# Side-chain requirements at an antibody interface with a Pam3 gp18 plug domain

A binding site that mixes exposed strand backbone, hydrophobic side chains and flexible charged groups poses a chemical problem: a partner must cover the nonpolar surface without burying polar groups that it cannot satisfy. Such a site was examined on the cyanophage baseplate Pam3 plug gp18 domain-containing protein from Morganellaceae, with an antibody Fv as the binder. All structures and changes in binding described here were computed predictions, and none was tested by experiment.

Target sequence: MIYKIPVSNEPIQEQLFTVFGMNLRLTLYYNQLSKGWQFDLFDANNNRMITQMQGLAVNAPSLIEKNLPFIFLLSDKSRFGINAIAQNELGERLLLYIVDKGVWHETIWQTA

Starting Fv: VH: QVQLQESGPGLVKPSQTLSLTCSFSGFSSSDNSLGVGWIRQPSGKGLEWLAYILDNGLMLYNPSLKSRLTISKDTSKNQVSLKITSVTAADTAVYFCAREESYKREYWGQGTLVTVSS VL: DIQMTQSTSSLSASVGDRVTITCRASQRVYNLLAWYQQKPGKAVKLLIYYASRLQSGVPSRFSGSGSGTDYTLTISSLQQEDFATYFCQQEWEIPYTFGQGTKLEIK

Predicted complex (target, then binder):
Amino acid sequence: MIYKIPVSNEPIQEQLFTVFGMNLRLTLYYNQLSKGWQFDLFDANNNRMITQMQGLAVNAPSLIEKNLPFIFLLSDKSRFGINAIAQNELGERLLLYIVDKGVWHETIWQTA
Amino acid sequence: QVQLQESGPGLVKPSQTLSLTCSFSGFSSSDNSLGVGWIRQPSGKGLEWLAYILDNGLMLYNPSLKSRLTISKDTSKNQVSLKITSVTAADTAVYFCAREESYKREYWGQGTLVTVSS
Amino acid sequence: DIQMTQSTSSLSASVGDRVTITCRASQRVYNLLAWYQQKPGKAVKLLIYYASRLQSGVPSRFSGSGSGTDYTLTISSLQQEDFATYFCQQEWEIPYTFGQGTKLEIK
């Protein structure tokens, strides 16, 4: 299972969705000091915070170390490998996916 | 102006591999949002999403067809290829490639008909 | 897979009519829904994305609305060039499934 999370470039935003039987609240916010996006993830089923103030890695998994059935993947569509992240790139050049942890290694790379 | 064009074999025999190529024109080498998907349409039927590839190595496949699909990209030639193995009559369709951005498929090719017949 | 259902497969209308086409998802798609126009021998044309955003270059007579599982495409005053087949597509869950299409025919 792979989901495309609707995101925008608003500096603080919240998304409510159900994936893998989990009712999740995702809060995304842009950190002007780090020049990157961070998130809080809340599990509404169990009324608990899974993580807070975690950075979103670009073209690499987030949450892979957690005991969750999924990872987050912030995909940069650019060919240029731009490392600096501007606030206005989320929802445009940068797309957020939730990916089944079991398929992450098999389905999201191309051999050189 | 951005344009996409599919090319394919026209006719393929059952059990063989179908190979398709999508060629791009009107793109600059600095185009940051180049992602390409494949969609097919059997005669008189609806559209079926097949696969997607992005420059960063992201590849997404329709799970029902994943074991038979291979998508690849040659950025030096501005081409994307799709292979479908072990074809049957059910794979007879018009095949489209499309540029996929964010939450939309902005530009589509004209489509190429592939018929699977002995 | 998320099934996208366009309950009307064919619709007859006249130039100047207001036309609505509906699309229902088997589960929530969080406004990740697009509308496409298809004519024989022509490339597929994007009309609406993100449920309600009009694609650049598409006439303002086209509009999209809806949320949750229920979405609509509206043509406020039908023109001769609008006779075509219209498809919805969800972009929330892979595979990104399409509706079966609604063919809009001249009355």
């Amino acid at each position: 299972m792979i989901y495309k999370i609707p995101v925008s470039n608003e500096p603080i935003q919240e998304q409510l969705f159900t994936v893998f039987g989990m009712n999740l609240r995702l809060t995304l916010y842009y950190n002007q000091l780090s020049k990157g996006w961070q998130f809080d993830l809340f599990d509404a089923n169990n009324n608990r915070m899974i993580t807070q103030m975690q950075g979103l890695a670009v073209n690499a998994p987030s949450l892979i170390e957690k005991n969750l059935p999924f990872i987050f993947l912030l995909s940069d569509k650019s060919r240029f490998g731009i490392n600096a992240i501007a606030q206005n790139e989320l929802g445009e050049r940068l797309l957020l996916y939730i990916v089944d942890k079991g398929v992450w290694h098999e389905t999201i790379w191309q051999t050189a | 102006q951005v344009q996409l064009q599919e090319s394919g074999p026209g006719l393929v025999k059952p059990s063989q591999t179908l190979s398709l190529t999508c060629s791009f024109s009107g793109f600059s080498s600095s185009d940051n949002s180049l992602g390409v998907g494949w969609i097919r349409q059997p005669s008189g039927k609806g559209l079926e999403w097949l696969a997607y590839i992005l420059d960063n190595g992201l590849m997404l496949y329709n799970p029902s067809l994943k074991s038979r699909l291979t998508i690849s990209k040659d950025t030096s030639k501005n081409q994307v290829s799709l292979k479908i193995t072990s074809v049957t009559a059910a794979d007879t369709a018009v095949y489209f490639c499309a540029r996929e951005e964010s939450y939309k498929r902005e530009y589509w090719g004209q489509g190429t008909l592939v018929t699977v017949s002995s | 897979d998320i099934q996208m259902t366009q309950s009307t497969s064919s619709l007859s209308a006249s130039v100047g009519d207001r036309v609505t086409i509906t699309c229902r998802a088997s589960q929530r798609v969080y406004n990740l829904l697009a509308w496409y126009q298809q004519k024989p021998g022509k490339a597929v044309k994007l009309l609406i994305y993100y449920a309600s955003r009009l694609q650049s270059g598409v006439p303002s007579r086209f509009s999209g609305s809806g949320s949750g599982t229920d979405y609509t495409l509206t043509i406020s005053s039908l023109q001769q060039e609008d006779f075509a087949t219209y498809f919805c597509q969800q972009e929330w869950e892979i595979p990104y499934t399409f509706g079966q299409g609604t063919k809009l025919e001249i009355k």

Binder residues are marked HC (heavy chain) or LC (light chain) and numbered sequentially along each chain. Unmarked residues belong to the target. Each mutant was made from, and compared with, the best design so far, termed the parent sequence.

## CDR-L3 and CDR-H2

The first mutant, HC M59I/LC W92Y, ranked far lower than the starting design. In the parent, HC Met59 lay against Trp109 and Gln110, while LC Trp92 covered Tyr3, Lys4, Ile5, Pro6, Phe17 and Val19 and shared a backbone hydrogen bond with Lys4. The mutant could not be placed reliably on the target, and neither replacement could be blamed alone.

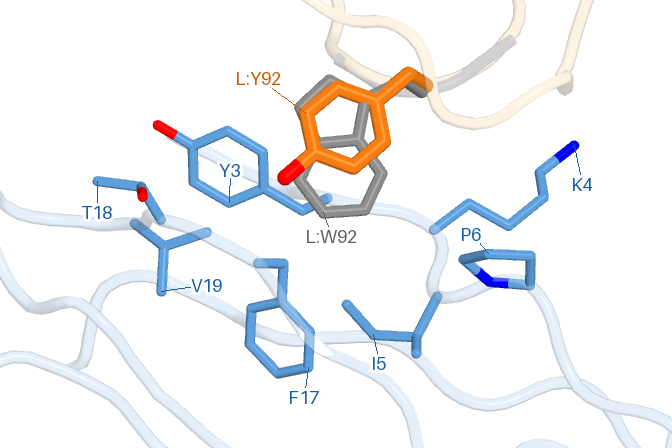
LC W92Y overlaid on the parent pose near Tyr3, Lys4 and Phe17, with the old side chain gray, the new one orange and target residues blue. Dashes in these pictures mark polar contacts in a single prediction; only those that persist from model to model count as bonds in the text.

HC L54H/LC W92F was predicted to be very harmful. It put a polar ring where HC Leu54 had rested on Lys77 and reduced the LC Trp92 indole to a phenyl group. No dependable complex emerged to show which change mattered.

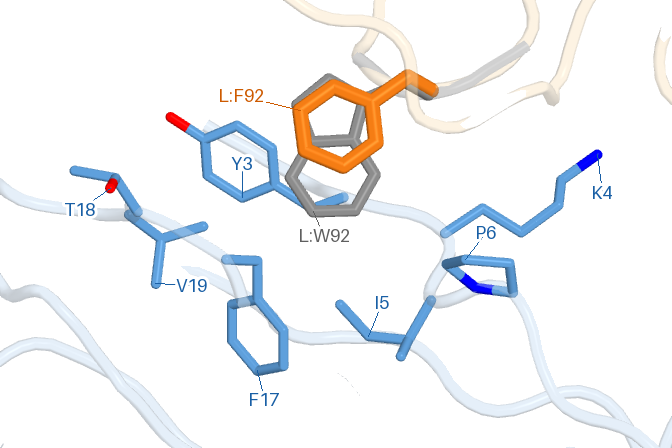
LC W92F overlaid on the parent pose beside Tyr3, Pro6 and Phe17.

The single replacement LC W92E scored far below the parent sequence, and its binding mode was unresolved. Glutamate probably could not substitute for an aromatic ring against Tyr3, Ile5 and Phe17, where its charge would be costly to remove from water.

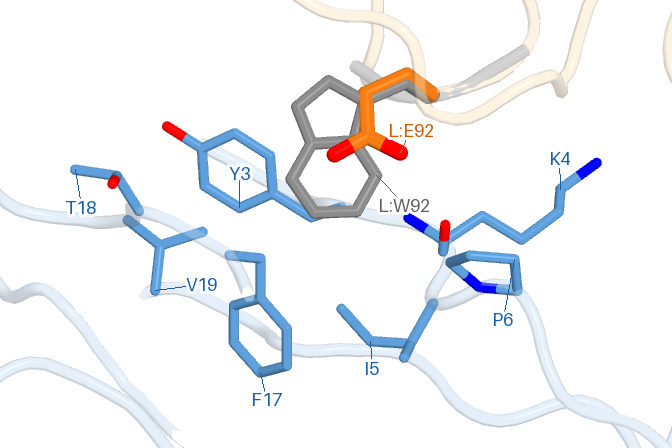
LC W92E in the parent pose, with Tyr3, Lys4, Ile5 and Phe17.

HC L54I/L58K was predicted to diminish binding sharply. The first replacement moved a side-chain branch beside Lys77, and the second brought a charge to where HC Leu58 had nestled against Tyr97 and Ile108. Lysine seemed a poor match for that nonpolar patch, but the uncertain model could not confirm this.

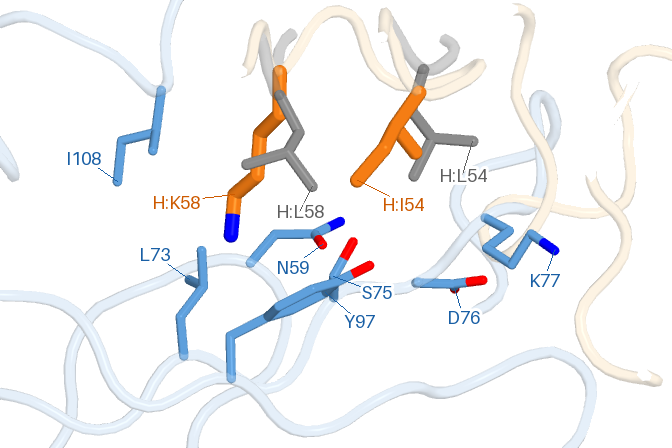
HC L54I/L58K superimposed on the parent pose near Lys77, Tyr97 and Ile108.

HC D55G/LC W92F was greatly inferior by the score and gave no trustworthy structure. Glycine removed the carboxylate through which HC Asp55 had formed a salt bridge with Arg79, and may have loosened CDR-H2. The effect of the smaller light-chain ring again could not be separated from that of its companion.

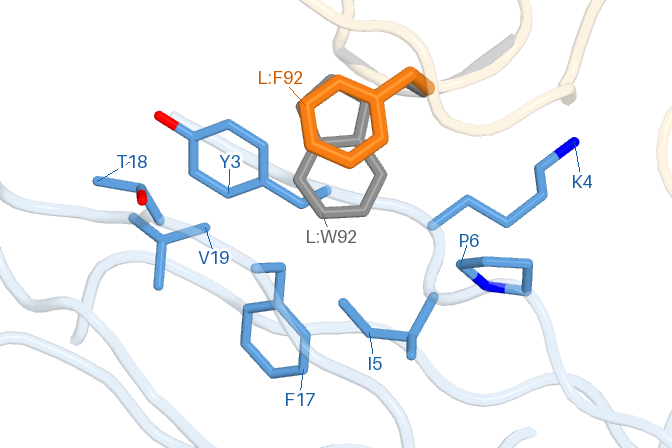
LC W92F set into the parent pose among Tyr3, Ile5 and Val19.

## The surrounding loops and the central contacts

HC M59F/LC L32R ranked much lower than the parent sequence. A rigid ring replaced the flexible methionine beside Trp109 and Gln110, and arginine replaced a leucine that had covered Lys4 and Pro6. Crowding at the first site or repulsion by Lys4 at the second was plausible, although the complex was too uncertain to decide.

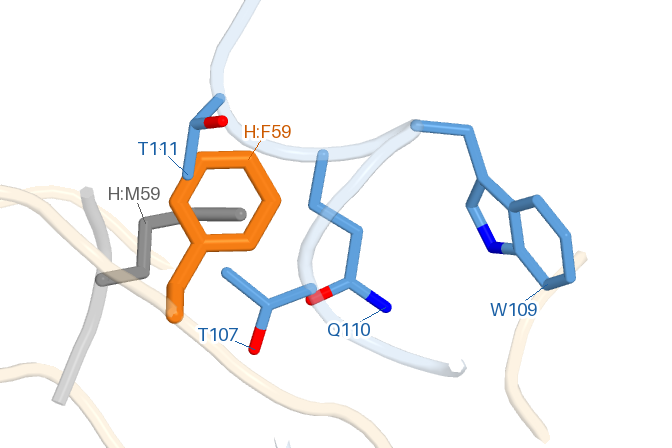
HC M59F with Thr107, Trp109 and Gln110.

HC S29I was predicted to be strongly harmful, leaving the Fv without a well-defined position. HC Ser29 had only grazed Arg79 and Phe80, so its contacts did not explain a loss of this size.

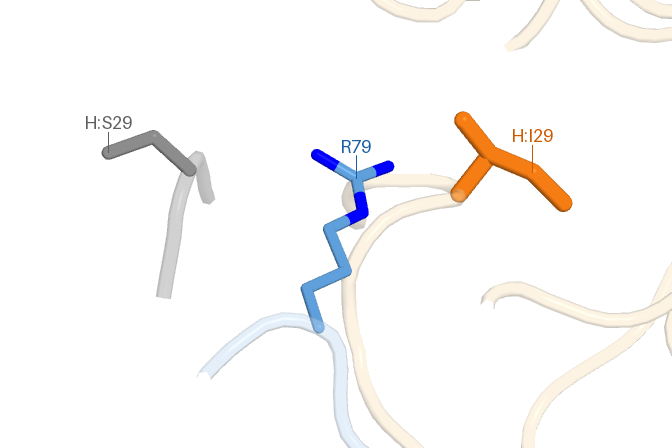
HC S29I overlaid on the parent pose beside Arg79.

HC N32Q/E100W scored far below its parent. HC Asn32 had touched Ser78, and HC Glu100 had been at the fringe of Lys4. Both side chains grew, and a negative charge was lost near a basic residue. Either bulk or charge might have mattered, but no reliable structure was obtained.

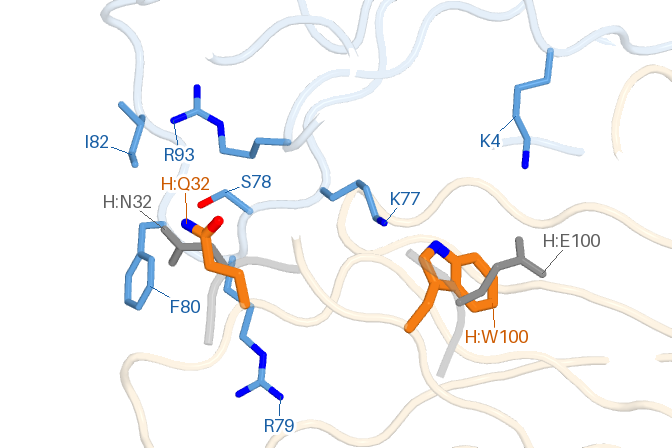
HC N32Q/E100W in the parent pose, with Lys4, Lys77 and Ser78.

For HC S102Y/LC W92L, the prediction was greatly diminished binding, with no settled geometry. HC Ser102 had hydrogen-bonded to the backbone of Gly91 and Glu92, an arrangement that the much longer tyrosine was unlikely to reproduce. Leucine simultaneously removed the aromatic face beside Tyr3, so the cause remained ambiguous.

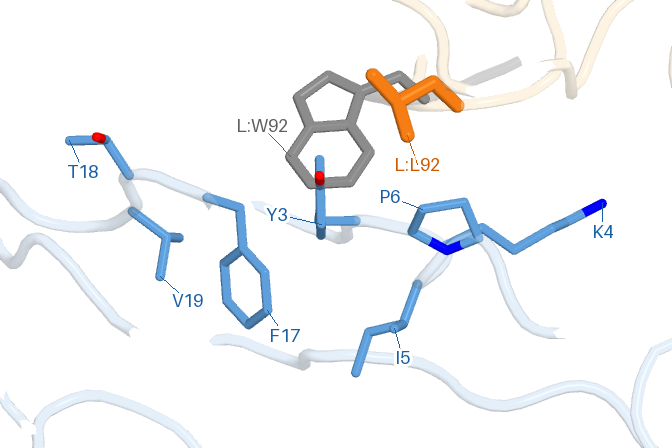
LC W92L among Tyr3, Pro6, Phe17 and Val19.

HC L58I ranked far lower than the parent sequence and could not be positioned with confidence. Because isoleucine retained the size and hydrophobicity of leucine, the result suggested that shape mattered at the contact with Tyr97 and Ile108, or that the loop disfavored branching next to its backbone there.

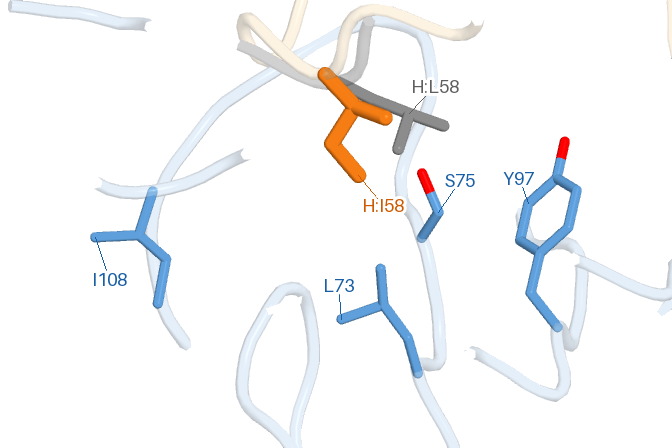
HC L58I beside Leu73, Tyr97 and Ile108.

HC M59I/LC W92F was predicted to boost binding and became the parent sequence. LC Phe92 kept the Tyr3 contact and the backbone hydrogen bond to Lys4 but gave up the wider reach of tryptophan, while HC Ile59 only brushed Ile108 and Gln110. These reduced contacts did not account for the gain. The Fv appeared to sit somewhat differently, since HC Leu54 now met Tyr97.

This mutant differed from the first only by lacking a hydroxyl at LC position 92. It also showed that phenylalanine, previously seen in low-ranking pairs, was acceptable in a suitable heavy-chain background.

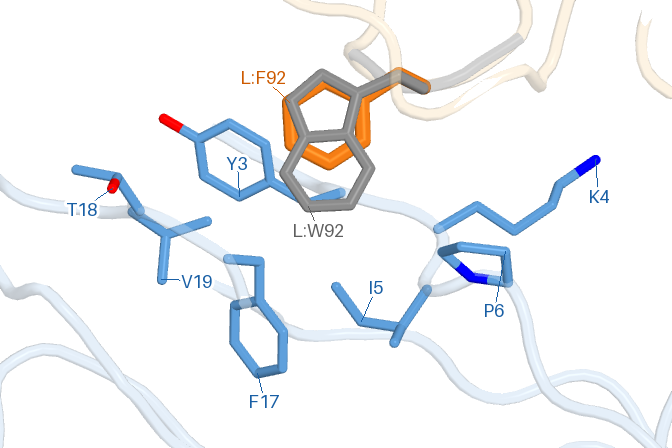
LC W92F with Tyr3, Lys4, Pro6 and Phe17.

## The heavy-chain face from Lys77 to Gln110

HC S33A/L54A was far inferior to the new parent by the score. HC Ser33 had made only glancing contact with Lys77, whereas HC Leu54 had leaned on Tyr97. Neither alanine held a persistent contact, and the Fv shifted on the target. Loss of the leucine's bulk was a plausible cause, though it was not tested alone.

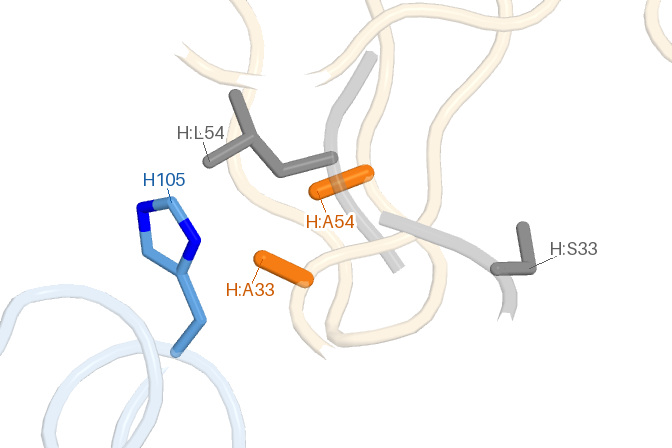
HC S33A/L54A with His105, the old binder being superimposed on the new pose.

The reversion HC I59M scored below the parent sequence. Methionine lay against Ile108 and Trp109, making more contact than isoleucine had, so contact alone did not explain the ranking. The comparison did isolate a predicted benefit of HC Ile59 in the presence of LC Phe92, perhaps because β-branched residues favor an extended backbone.

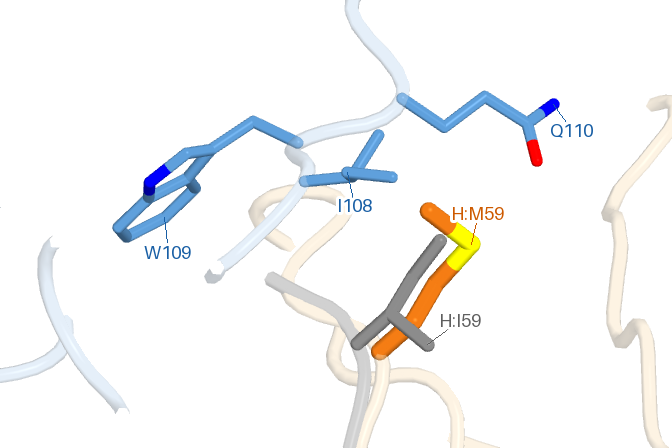
HC I59M beside Ile108, Trp109 and Gln110.

HC D55T/G57A was predicted to be severely harmful and yielded no credible pose. HC Asp55 had been only marginally in touch with Lys77, but HC Gly57 had shared a backbone hydrogen bond with Gln110. An added methyl group may have distorted that turn, although loss of the aspartate could also have contributed.

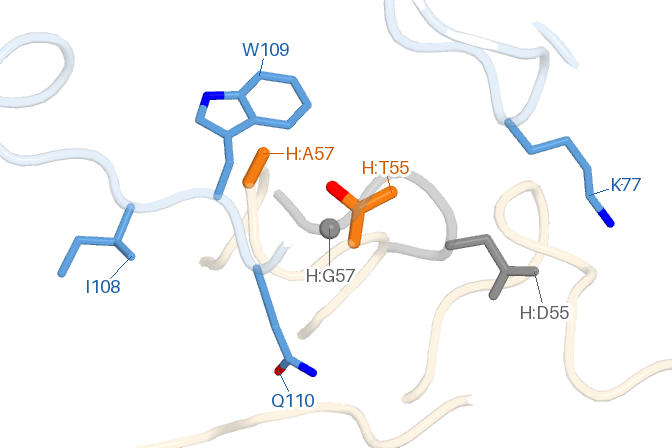
HC D55T/G57A overlaid on the parent pose near Lys77, Trp109 and Gln110.

## CDR-L3 along the N-terminal strand

LC E93L ranked higher than the parent sequence and was carried forward. Leucine contacted Met1 and Tyr3 just as glutamate had, and probably suited these largely nonpolar side chains better than a carboxylate. Across the interface, HC Ile59 also settled against Ile108.

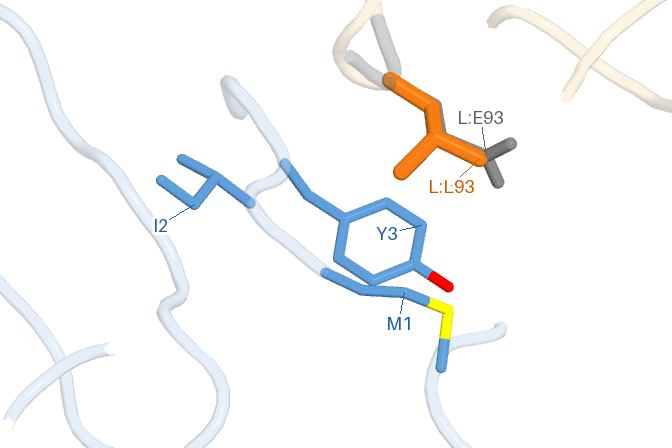
LC E93L with Met1, Ile2 and Tyr3.

LC F92Y was predicted to diminish binding relative to this parent. Tyrosine preserved both the Tyr3 contact and the backbone bond to Lys4, but its hydroxyl gained no hydrogen bond to the target, and HC Leu54 lost contact with Tyr97. An unsatisfied polar group or a small displacement could have explained the result, in keeping with the first mutant.

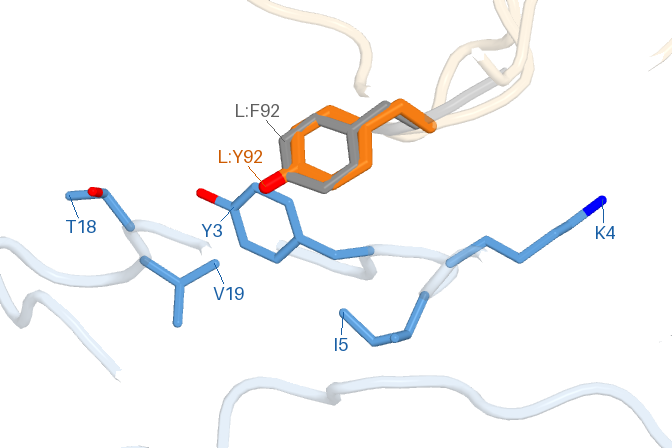
LC F92Y near Tyr3, Lys4, Ile5 and Val19.

## The surface around Lys77 and Glu92

HC L54E/Y103K was superior by the score, and both replacements were retained. Where leucine had simply rested on Tyr97, HC Glu54 hydrogen-bonded to Ser75 and Tyr97 and lay along Lys77. HC Lys103 scarcely reached Glu92, with which the tyrosine had made both close contact and a hydrogen bond through its own backbone.

The surroundings of Lys77 also reorganized. It gained contacts with HC Leu34 and HC Tyr52, including a hydrogen bond to the latter, while losing its bond to the backbone of HC Asp31 and its packing with HC Asp55. The new polar network made glutamate the likelier source of the gain, but neither replacement was isolated.

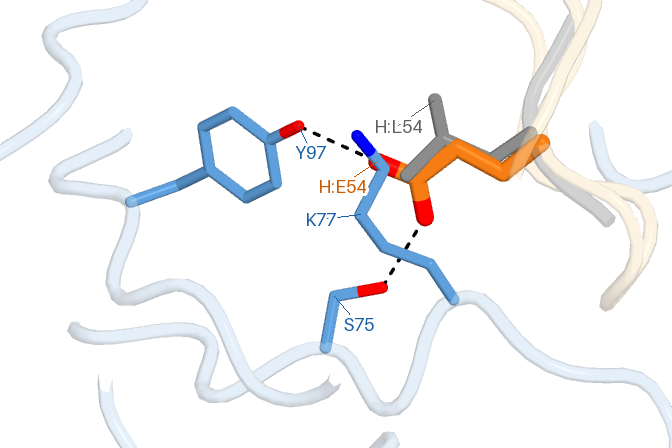
HC L54E with Ser75, Lys77 and Tyr97.

## The interface as a whole

The best design combined HC L54E/M59I/Y103K with LC W92F/E93L. It ranked far higher than the starting Fv, and its interface was predicted with confidence.

Final Fv: VH: QVQLQESGPGLVKPSQTLSLTCSFSGFSSSDNSLGVGWIRQPSGKGLEWLAYIEDNGLILYNPSLKSRLTISKDTSKNQVSLKITSVTAADTAVYFCAREESKKREYWGQGTLVTVSS VL: DIQMTQSTSSLSASVGDRVTITCRASQRVYNLLAWYQQKPGKAVKLLIYYASRLQSGVPSRFSGSGSGTDYTLTISSLQQEDFATYFCQQEFLIPYTFGQGTKLEIK

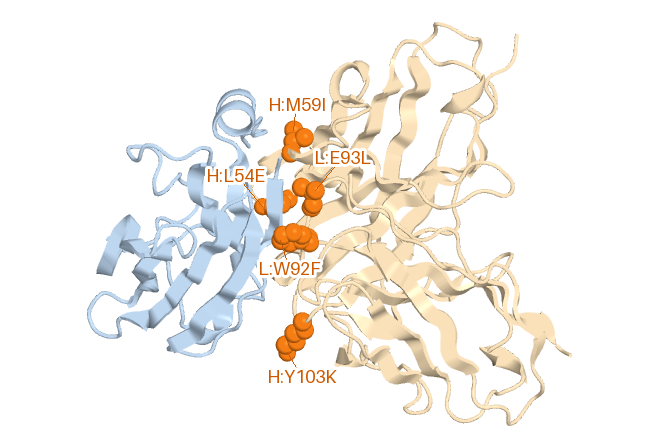
The whole final complex, with the target pale blue, the binder pale orange and side chains that differ from the start as orange spheres.

The predictions favored backbone pairing near both ends of the target chain. At the N terminus, LC Phe92 and LC Ile94 bonded to Lys4 and Ile2, respectively. Phenylalanine was preferred to tyrosine at LC position 92, and nonpolar leucine to glutamate at LC position 93. Near the C terminus, HC Gly57 and HC Ile59 bonded to Gln110 and Ile108, with HC Leu58 against Trp109 and a salt bridge from HC Lys66 to Glu106. Branching appeared important here, with leucine favored at HC position 58 and isoleucine at HC position 59.

Between these anchors, the models favored polar partners for Ser75, Tyr97 and Lys77, supplied by HC Glu54, HC Asn56, HC Tyr52 and the salt-bridging HC Glu100. Single replacements argued against glutamate at LC position 92 and isoleucine at HC positions 29 and 58. Paired replacements suggested, less securely, avoiding positive charge at HC position 58 or LC position 32, truncation at HC position 54, and loss of HC Asp55 or HC Gly57. Overall, the predictions rewarded side chains matched in shape and polarity to their neighbors more consistently than those that merely touched more of the target.